Redesigning an antibody Fv against an Lrp/AsnC ligand-binding domain

An acidic protein surface poses a chemical problem: carboxylates are costly to remove from water, so a binder that covers them must supply hydrogen bonds or positive charge while also fitting the nonpolar groups between them. The target here, an Lrp/AsnC ligand-binding domain-containing protein from Hyphomicrobiales, presented such a surface.

Target sequence: MNCVFVQLRCKPGQAYKVADKIYEREIASELYSTSGDYDLLMKLYIPEGEDIGKFINDNILDIEGISRSLTTLTFKAF

Starting Fv: VH: EVKLQESGGGLVQPGGSMKLSCVASGFDFENYRMSWVRQSPEKGLEWVAEIHVGLLRYATHYAESVKGKFIISRDDSKSRLYLQMNSLRAEDTGIYYCVLKIFYGFLMSYWGQGTSVTVSS VL: DIQLTQSPAFMAASPGEKVTITCSVSSSVNKYPFHWYQQKSETSPKPWIYGNKYLASGVPVRFSGSGSGTSYSLTISSMEAEDAATYYCQQRYDGTWTFGGGTKLEIK

This is the structural model for those sequences.
């Protein structure tokens, strides 16, 4: 499993709708509301053998209401 | 250890009301959406309702068959899930399960033992 | 609303036999997860295959899931006695869950 963090900036008033869609797709292990430049922080595990960029594009970034995203790959937990 | 325990079932006449309760422990209840699923011999498994967390303003969803009759609710301070059932009919008979679904790279689901509801005259 | 039609409703298979259970969805609902559950007598259902193709924890590799759009299958490559159970498909869509009617699988 590959651990990935995705930060999402949502269009005004759309954060709940975006969060609801993320929950319905059952792909995030953790989802947080955040302050600063982004509105949501998501932790997810991507199955081995999946193309990480394609997985995120196909399963997250097509959700209506997202204006920006930042994906952080992880390699090792301390 | 995640534990879910349903209660409040029993026999009720058609048109009657009943409130089911589910006590949850072993996880941070307030951070997870919760669901009710029922099972009967003639219909098998049937999803009933789901309630989200406070971040989603406790948004609720209902199966069409119970919409307008059942009310799902939760009390995060007591780690309890509820299902108020009104205008009960024979087709509402079944075992009602409290269900938690968690995704940690794989799907985990936790089901209580179920509480039996019988709608009969 | 989404309808799931599971087939067959009942079947029996000998040890070592290949088993295929199907689930038809009334319309395609891309991006929403499709799951299979196993239920044995006197127990609650367990996730068996999630996201169409991923095995849940502890599920033997003889199980597989396939399909897309409106047609999905659960396959057991070589039936074993412990695989006797009822299998349910489940589609999530727009805040809702829909289950198939179940397939009761027995060992011969």
């Amino acid at each position: 499993m590959n651990c990935v963090f995705v930060q999402l900036r949502c269009k005004p008033g759309q954060a709940y709708k975006v969060a609801d869609k993320i929950y319905e797709r059952e792909i995030a292990s953790e989802l947080y509301s955040t302050s600063g430049d982004y509105d949501l922080l998501m932790k997810l595990y991507i199955p081995e053998g999946e193309d990480i960029g394609k997985f995120i594009n196909d399963n997250i970034l097509d959700i209506e209401g997202i204006s920006r995203s930042l994906t952080t790959l992880t390699f090792k937990a301390f | 250890e995640v534990k879910l325990q349903e209660s409040g079932g029993g026999l009720v006449q058609p048109g009657g009301s009943m409130k089911l309760s589910c006590v949850a422990s072993g996880f941070d209840f307030e951070n997870y959406r919760m669901s009710w699923v029922r099972q009967s011999p003639e219909k098998g498994l049937e999803w009933v309702a789901e309630i989200h967390v406070g971040l989603l303003r406790y948004a609720t969803h209902y199966a069409e068959s119970v919409k307008g009759k059942f009310i799902i609710s939760r009390d995060d301070s007591k780690s309890r899930l509820y299902l108020q059932m009104n205008s009960l009919r024979a087709e509402d008979t079944g075992i009602y399960y409290c269900v938690l679904k968690i995704f940690y790279g794989f799907l985990m689901s936790y089901w209580g033992q179920g509480t039996s509801v019988t709608v009969s005259s | 609303d989404i309808q799931l039609t599971q087939s067959p409703a009942f079947m029996a298979a000998s040890p070592g036999e290949k088993v295929t259970i199907t689930c038809s969805v009334s319309s395609s609902v891309n991006k929403y997860p499709f799951h299979w559950y196993q239920q044995k007598s006197e127990t609650s259902p367990k996730p068996w295959i999630y996201g169409n193709k991923y095995l849940a924890s502890g599920v033997p590799v003889r199980f597989s899931g396939s399909g897309s759009g409106t047609s999905y299958s659960l396959t057991i490559s070589s039936m074993e006695a412990e695989d006797a159970a009822t299998y349910y498909c489940q589609q999530r869509y727009d805040g809702t869950w829909t289950f198939g009617g179940g397939t009761k699988l027995e060992i011969k």

Numbering runs sequentially along each chain, not by an antibody scheme. All structures and binding outcomes were predicted by computer from a model's assessment of the interface; none was measured.

The starting Fv lay across the target helix bearing Tyr16, Asp20, Tyr23 and Glu24, and surrounded Glu26 in the following loop with basic residues. Each mutant was built on and compared with the template, the best design up to that point.

1. The first mutant carried heavy-chain Asp28Thr/Tyr104Glu/Phe106Tyr. Of the old residues, only Tyr104, in CDR-H3, had a steady contact, resting on target Ser29. The modelled interaction was essentially unchanged, and the template stayed. Glu104 hydrogen-bonded to target Ser29 and Tyr45 but lay near target Glu30, so repulsion may have offset the new bonds. Tyr106 only grazed target Met1.

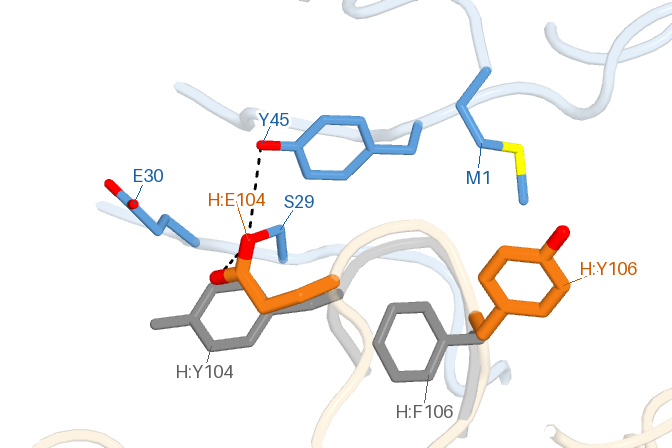
Heavy-chain Tyr104Glu/Phe106Tyr with target Met1, Ser29, Glu30 and Tyr45; in close-ups, old side chains are gray, new ones orange and target residues blue. Only one of the repeated predictions is pictured each time, with dashes for its possible hydrogen bonds; only those that persist from model to model count as bonds in the text.

2. Heavy-chain Arg57Gly/Gly105Tyr altered two marginal positions: Arg57 in CDR-H2 had brushed target Tyr16, and Gly105 in CDR-H3 target Met1 and Tyr45. The mutant came out level in the prediction and was not kept. Tyr105 lay against Met1 and Tyr45, and heavy-chain Arg33 gained a salt bridge to target Asp20. There was evidently room at position 105, but added contact brought no net gain.

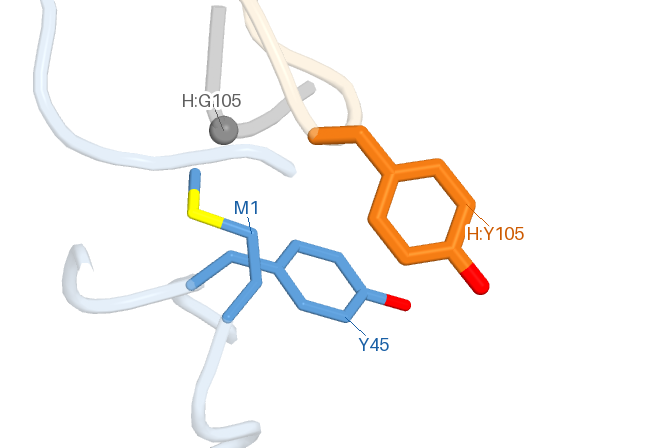
Heavy-chain Gly105Tyr with target Met1 and Tyr45.

3. Heavy-chain Leu56Ile was combined with light-chain Lys31Leu/Tyr54Glu. Leu56 had nestled among target Tyr16, Ala19, Asp20 and Tyr23; Lys31 had engaged target Arg25, Asp62 and the Asp58 backbone; Tyr54 had covered target Pro47 and hydrogen-bonded to target Glu50. This mutant was expected to be a weaker binder, and it could not be placed reliably on the target. Losing the Lys31 salt bridge and bringing a carboxylate toward Glu50 were plausible causes.

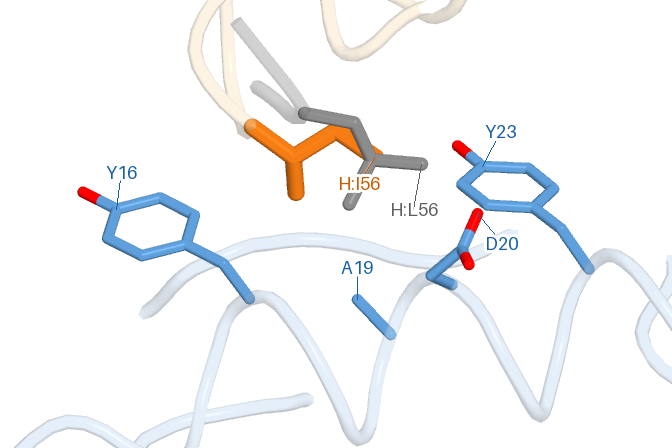
Heavy-chain Leu56Ile with target Tyr16, Ala19, Asp20 and Tyr23.

4. Heavy-chain Leu56Ile/Lys101Arg was paired with light-chain Asp94Glu. Leu56 had sat against the helix, Lys101 had formed a salt bridge with target Glu26, and Asp94 had lain close to the like-charged target Glu24. The modelled interaction got weaker. Arg101 kept the bridge and Glu94 made another with target Lys21, which lost its hydrogen bond to light-chain Tyr32. Ile56 retained only target Tyr16, so poorer helix packing may have outweighed the added ion pair.

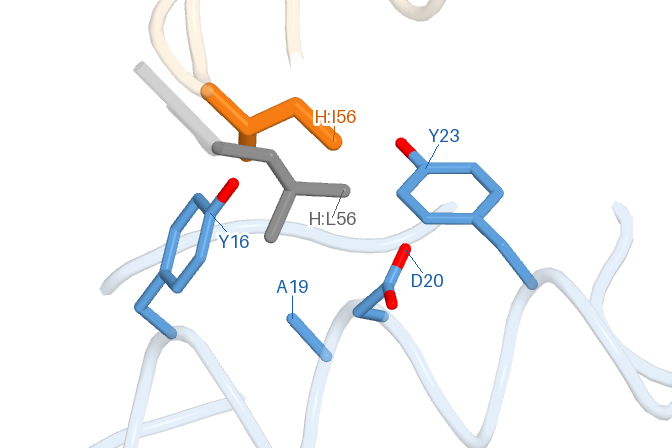
Heavy-chain Leu56Ile beside target Tyr16, Ala19, Asp20 and Tyr23.

5. Heavy-chain Phe103Val and light-chain Pro33Thr/His35Ser changed residues around target Glu26. Phe103 had touched Glu26 and target Ile27, Pro33 had touched Glu26 and target Arg25, and His35 had hydrogen-bonded to Glu26. Predicted binding hardly moved, and the template stood. The His35 bond disappeared, as did the contacts of light-chain Lys31. However, Val103 also reached target Ala28 and light-chain Tyr32 bonded to target Glu50, gains that may have compensated.

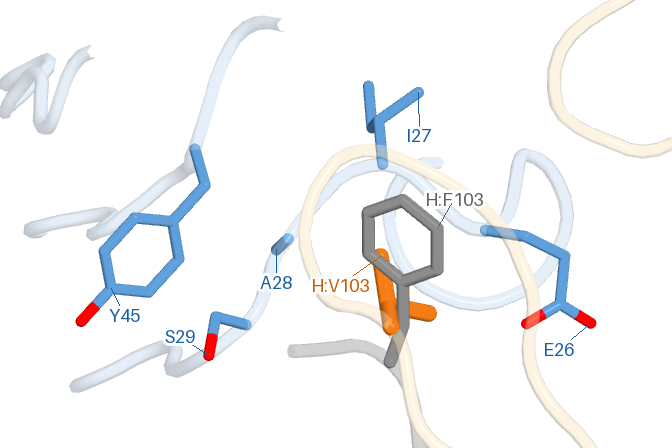
Heavy-chain Phe103Val with target Glu26, Ile27, Ala28, Ser29 and Tyr45.

6. Heavy-chain Arg33Leu was tested with light-chain Pro33Lys. Arg33, in CDR-H1, had lain on target Tyr23, bonded to its backbone and paired with target Glu26; Pro33 had fitted against target Arg25 and Glu26. The replacements were predicted to destabilize the complex severely, and no dependable pose emerged. Leucine could not make the polar bonds of arginine, and the lysine may have been repelled by Arg25.

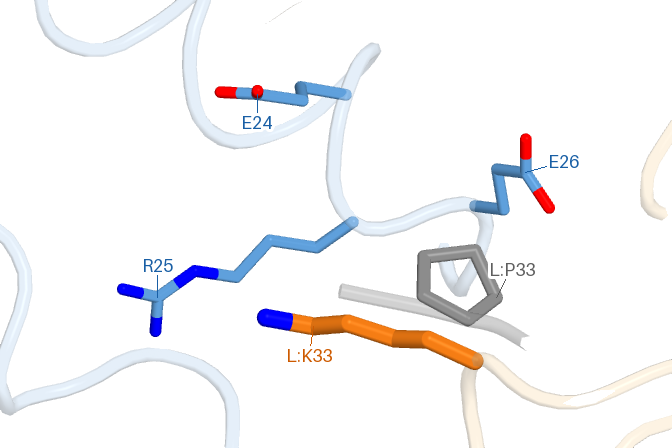
Light-chain Pro33Lys with target Glu24, Arg25 and Glu26.

7. This mutant joined heavy-chain Asn31Gly to light-chain Tyr32Phe/Asp94Leu. Asn31 had no steady partner, Tyr32 had hydrogen-bonded to target Lys21 and leaned on target Glu24, and Asp94 had been near Glu24. It came out behind in the prediction, with its position on the target uncertain. Purely nonpolar side chains may have been poor neighbours for these charged residues.

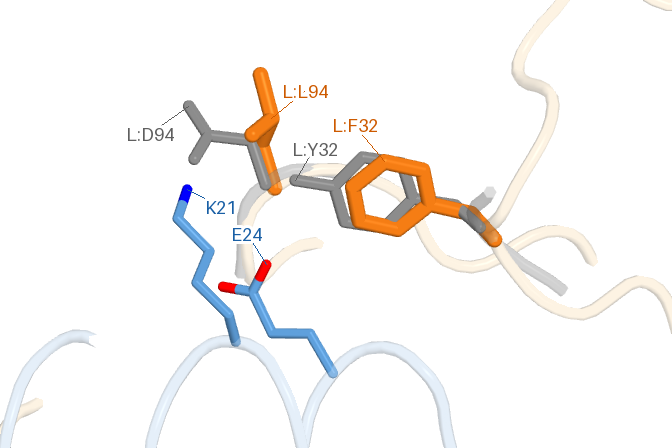
Light-chain Tyr32Phe/Asp94Leu with target Lys21 and Glu24.

8. Heavy-chain Leu56Lys accompanied light-chain Pro33Gly/Asp94Val. The old residues had met the helix around target Tyr23, target Arg25 and Glu26, and the vicinity of target Glu24, respectively. Weaker binding was predicted, without a trustworthy pose. Lysine may have put a charge into a largely nonpolar contact, while glycine removed the proline ring and probably loosened CDR-L1.

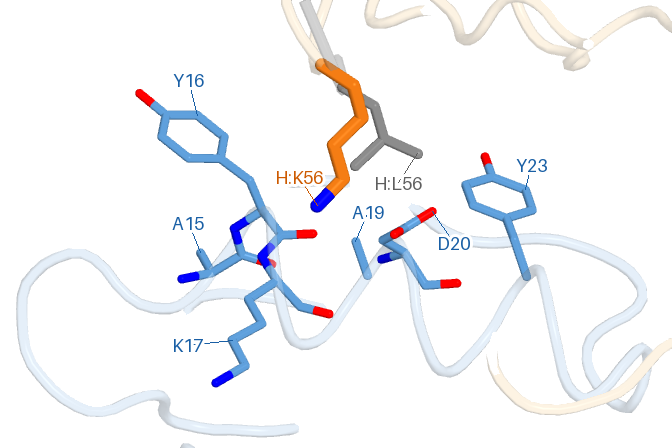
Heavy-chain Leu56Lys, laid onto the template's pose, near target Tyr16, Ala19, Asp20 and Tyr23.

9. Heavy-chain His52Asn was combined with light-chain Asn30Asp. His52 had hydrogen-bonded to target Asp20 and rested on target Tyr23, whereas Asn30 had no lasting contact. The prediction was about even, so the template remained. Asn52 kept the hydrogen bond but not the packing, and heavy-chain Arg33 gained a salt bridge to Asp20. The histidine ring therefore seemed dispensable.

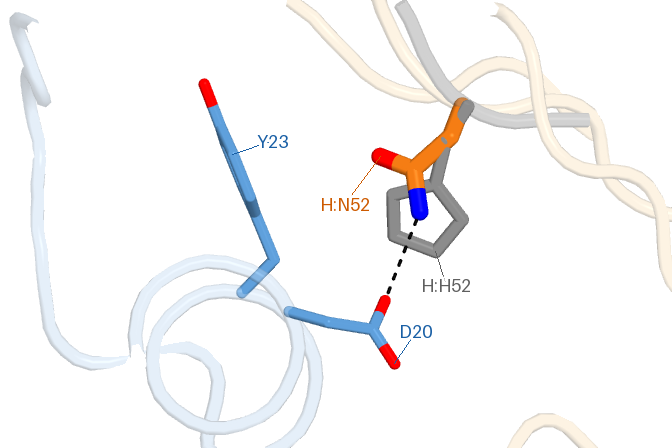
Heavy-chain His52Asn with target Asp20 and Tyr23.

10. Heavy-chain Lys101Met/Phe103Thr/Tyr104Asn changed CDR-H3, where Lys101 had paired with target Glu26, Phe103 had covered target Glu26 and Ile27, and Tyr104 had touched target Ser29. The modelled interaction weakened, and the pose was unreliable. Since positions 103 and 104 had tolerated other replacements, loss of the charge facing Glu26 was the likeliest cause, though it was not tested alone.

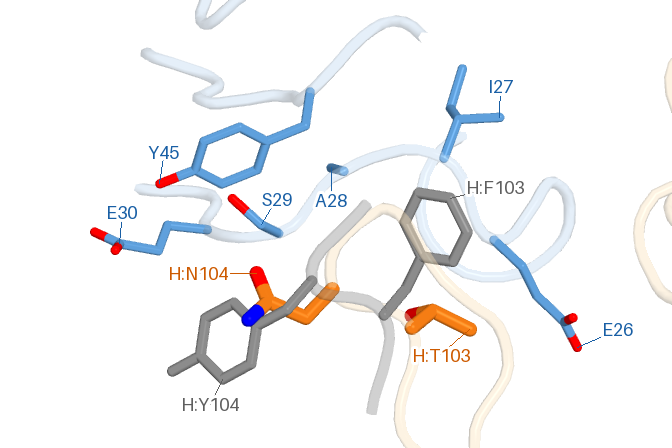
Heavy-chain Phe103Thr/Tyr104Asn with target Glu26, Ile27, Ser29 and Tyr45.

11. In heavy-chain Arg57Asn/Tyr104Asp/Gly105Glu, the old residues had brushed target Tyr16, rested on target Ser29, and grazed target Met1 and Tyr45, respectively. The modelled interaction got stronger, and this mutant became the template. Glu105 packed against Tyr45 and hydrogen-bonded to it, while Asp104 made only slight contact and Asn57 no steady one. Heavy-chain Tyr32 also bonded to the Ser29 backbone, and heavy-chain Leu55 reached Tyr16. Carboxylates suit tyrosine hydroxyls, but the gain could have come from this wider resettling.

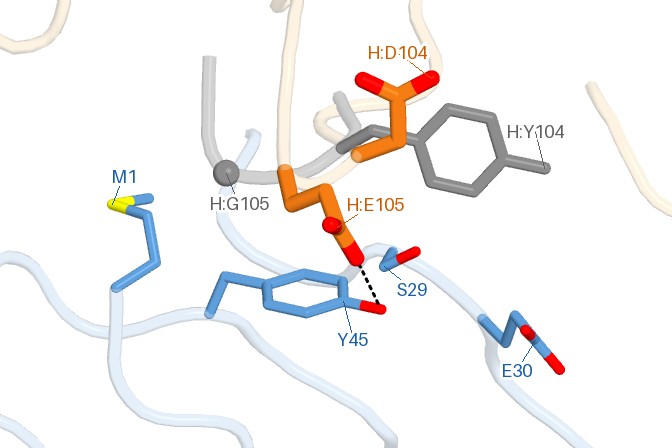
Heavy-chain Tyr104Asp/Gly105Glu with target Met1, Ser29, Glu30 and Tyr45.

12. Heavy-chain Leu56Ile/Asp104Ile/Glu105Gly altered the helix contact of Leu56, the slight contact of Asp104 with target Ser29 and Tyr45, and the bond from Glu105 to Tyr45. The mutant fell behind in the prediction. Ile56 packed fully this time, but Ile104 and Gly105 only skimmed the target, and the hydrogen bonds from heavy-chain Tyr32 and light-chain Tyr54 vanished. The cost thus seemed to arise in CDR-H3.

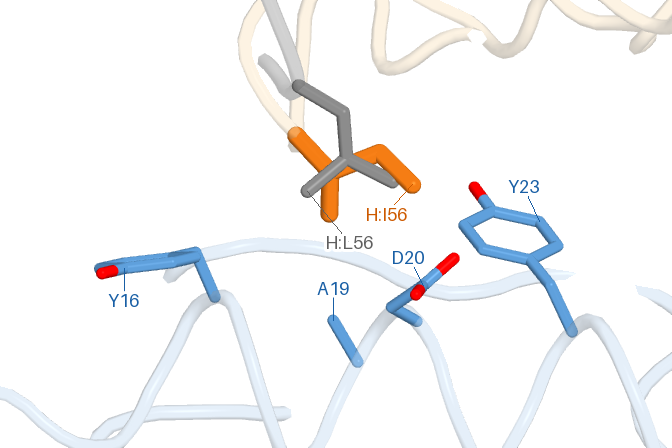
Heavy-chain Leu56Ile among target Tyr16, Ala19, Asp20 and Tyr23.

13. Light-chain Pro33Tyr/Asp94Glu/Gly95Lys followed. Pro33 had fitted against target Arg25 and Glu26, Asp94 had grazed target Glu24, and the Gly95 backbone had bonded to Glu24. A much weaker binder was expected. Lys95 formed a salt bridge with target Asp20 and Tyr33 bonded to the Arg25 backbone, but Tyr33 lost Glu26, Glu94 sat near Glu24, and heavy-chain Glu105 lost its bond to target Tyr45. The bulky tyrosine may have shifted the Fv, although the contacts did not explain so large a drop.

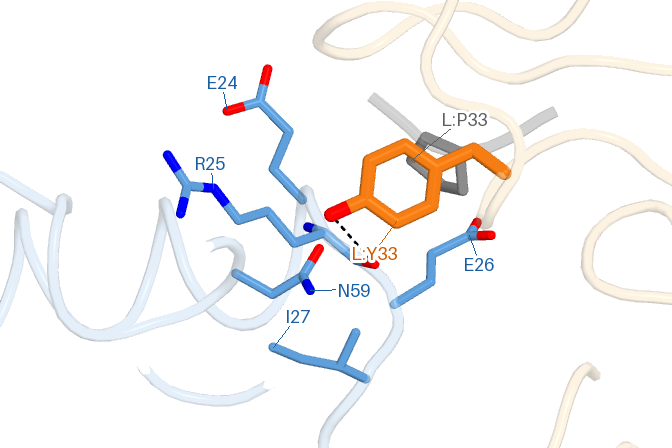
Light-chain Pro33Tyr with target Glu24, Arg25, Glu26, Ile27 and Asn59.

14. Heavy-chain Val53Lys was combined with light-chain Tyr54Ile/Gly95Pro. Val53 had brushed target Tyr23, Tyr54 had contacted target Pro47 and bonded to target Glu50, and Gly95 had bonded through its backbone to target Glu24. Marked destabilization of the complex was predicted, and no credible pose was found. Isoleucine lacks the tyrosine hydroxyl and proline the backbone NH, so both hydrogen bonds were probably forfeited.

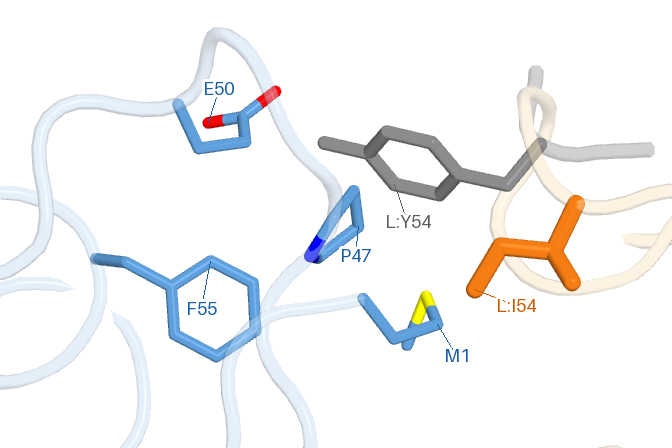
Light-chain Tyr54Ile with target Met1, Pro47, Glu50 and Phe55.

15. Heavy-chain Asp28Thr was joined to light-chain Asn30Asp/Tyr32Asp. Only Tyr32 had a steady contact, lying on target Glu24. The mutant came out ahead in the prediction and replaced the template. None of the new residues touched the target steadily; heavy-chain His52 bonded to target Asp20, while heavy-chain Glu105 lost its bond to target Tyr45. These contacts did not explain the gain. The other two replacements had appeared in neutral mutants, which pointed tentatively to Tyr32Asp.

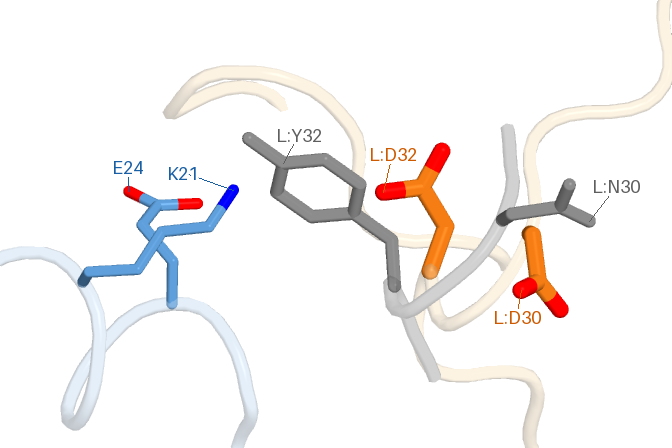
Light-chain Asn30Asp/Tyr32Asp with target Lys21 and Glu24.

16. Light-chain Asp94Asn/Gly95His changed CDR-L3, where Asp94 had grazed target Glu24 and the Gly95 backbone had bonded to it. The pair was predicted to stabilize the complex and was carried forward. His95 kept that backbone bond, packed on Glu24 and target Asp20, and hydrogen-bonded to Asp20, which heavy-chain His52 released. Asn94 still only grazed Glu24. Adding a polar ring and removing a negative charge probably both suited this acidic patch, but their effects were not separated.

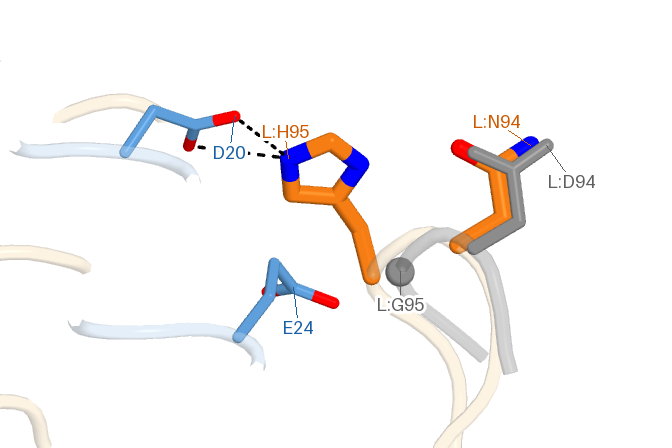
Light-chain Asp94Asn/Gly95His with target Asp20 and Glu24.

17. Heavy-chain Arg33Ser/Phe103Gly was tested with light-chain Tyr54Ser. Arg33 had held target Tyr23 and now paired with target Glu24, Phe103 had covered target Glu26, and Tyr54 had engaged target Pro47 and Glu50. The modelled interaction became far weaker, and the pose was uncertain. Such small side chains presumably could not span the gaps left across the interface.

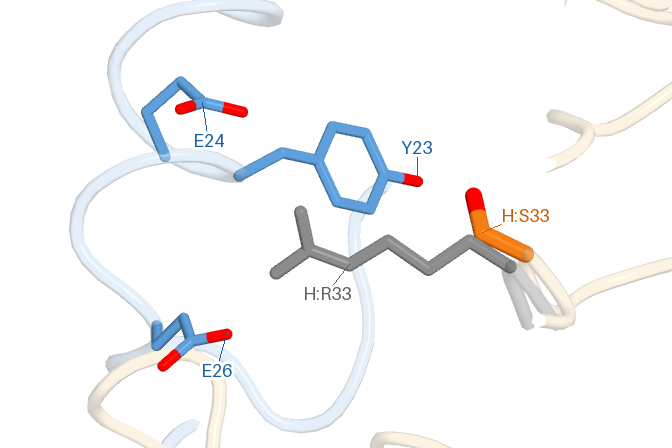
Heavy-chain Arg33Ser, laid onto the template's pose, with target Tyr23, Glu24 and Glu26.

The best design was mutant 16, carrying heavy-chain Asp28Thr/Arg57Asn/Tyr104Asp/Gly105Glu and light-chain Asn30Asp/Tyr32Asp/Asp94Asn/Gly95His. It was expected to be a far stronger binder than the starting Fv, and its interface was modelled with confidence.

Final Fv: VH: EVKLQESGGGLVQPGGSMKLSCVASGFTFENYRMSWVRQSPEKGLEWVAEIHVGLLNYATHYAESVKGKFIISRDDSKSRLYLQMNSLRAEDTGIYYCVLKIFDEFLMSYWGQGTSVTVSS VL: DIQLTQSPAFMAASPGEKVTITCSVSSSVDKDPFHWYQQKSETSPKPWIYGNKYLASGVPVRFSGSGSGTSYSLTISSMEAEDAATYYCQQRYNHTWTFGGGTKLEIK

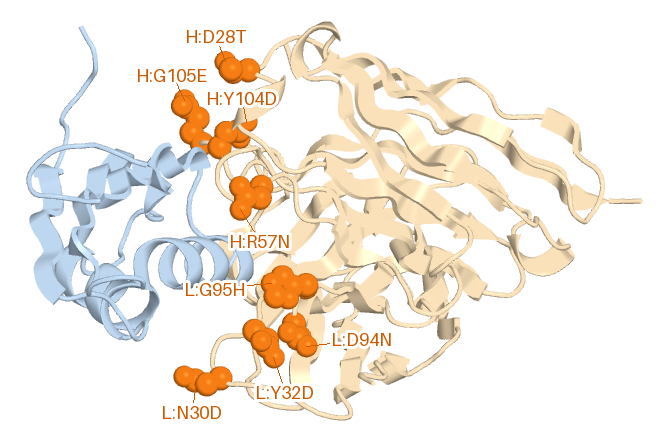
The final complex, with the target pale blue, the binder pale orange and side chains that differ from the start as orange spheres.

The predictions favored positive charges and hydrogen-bond donors facing target Asp20, Glu24 and Glu26, supplied by heavy-chain Arg33 and Lys101 and light-chain Arg92 and His95. Around these, they favored leucine at heavy-chain 56 against target Tyr16 and Tyr23, a compact residue at light-chain 33, and tyrosine at light-chain 54 against target Pro47 and Glu50. Acidic residues had their place at the margins, notably heavy-chain Glu105, which in the final model again bonded to target Tyr45.

Because replacements were always made in groups, these assignments remained inferences. The changes to avoid, as far as the predictions showed, were removing the charge at heavy-chain 33 or 101, replacing light-chain Tyr54, crowding light-chain 33, and putting a nonpolar side chain at light-chain 94 or proline at light-chain 95.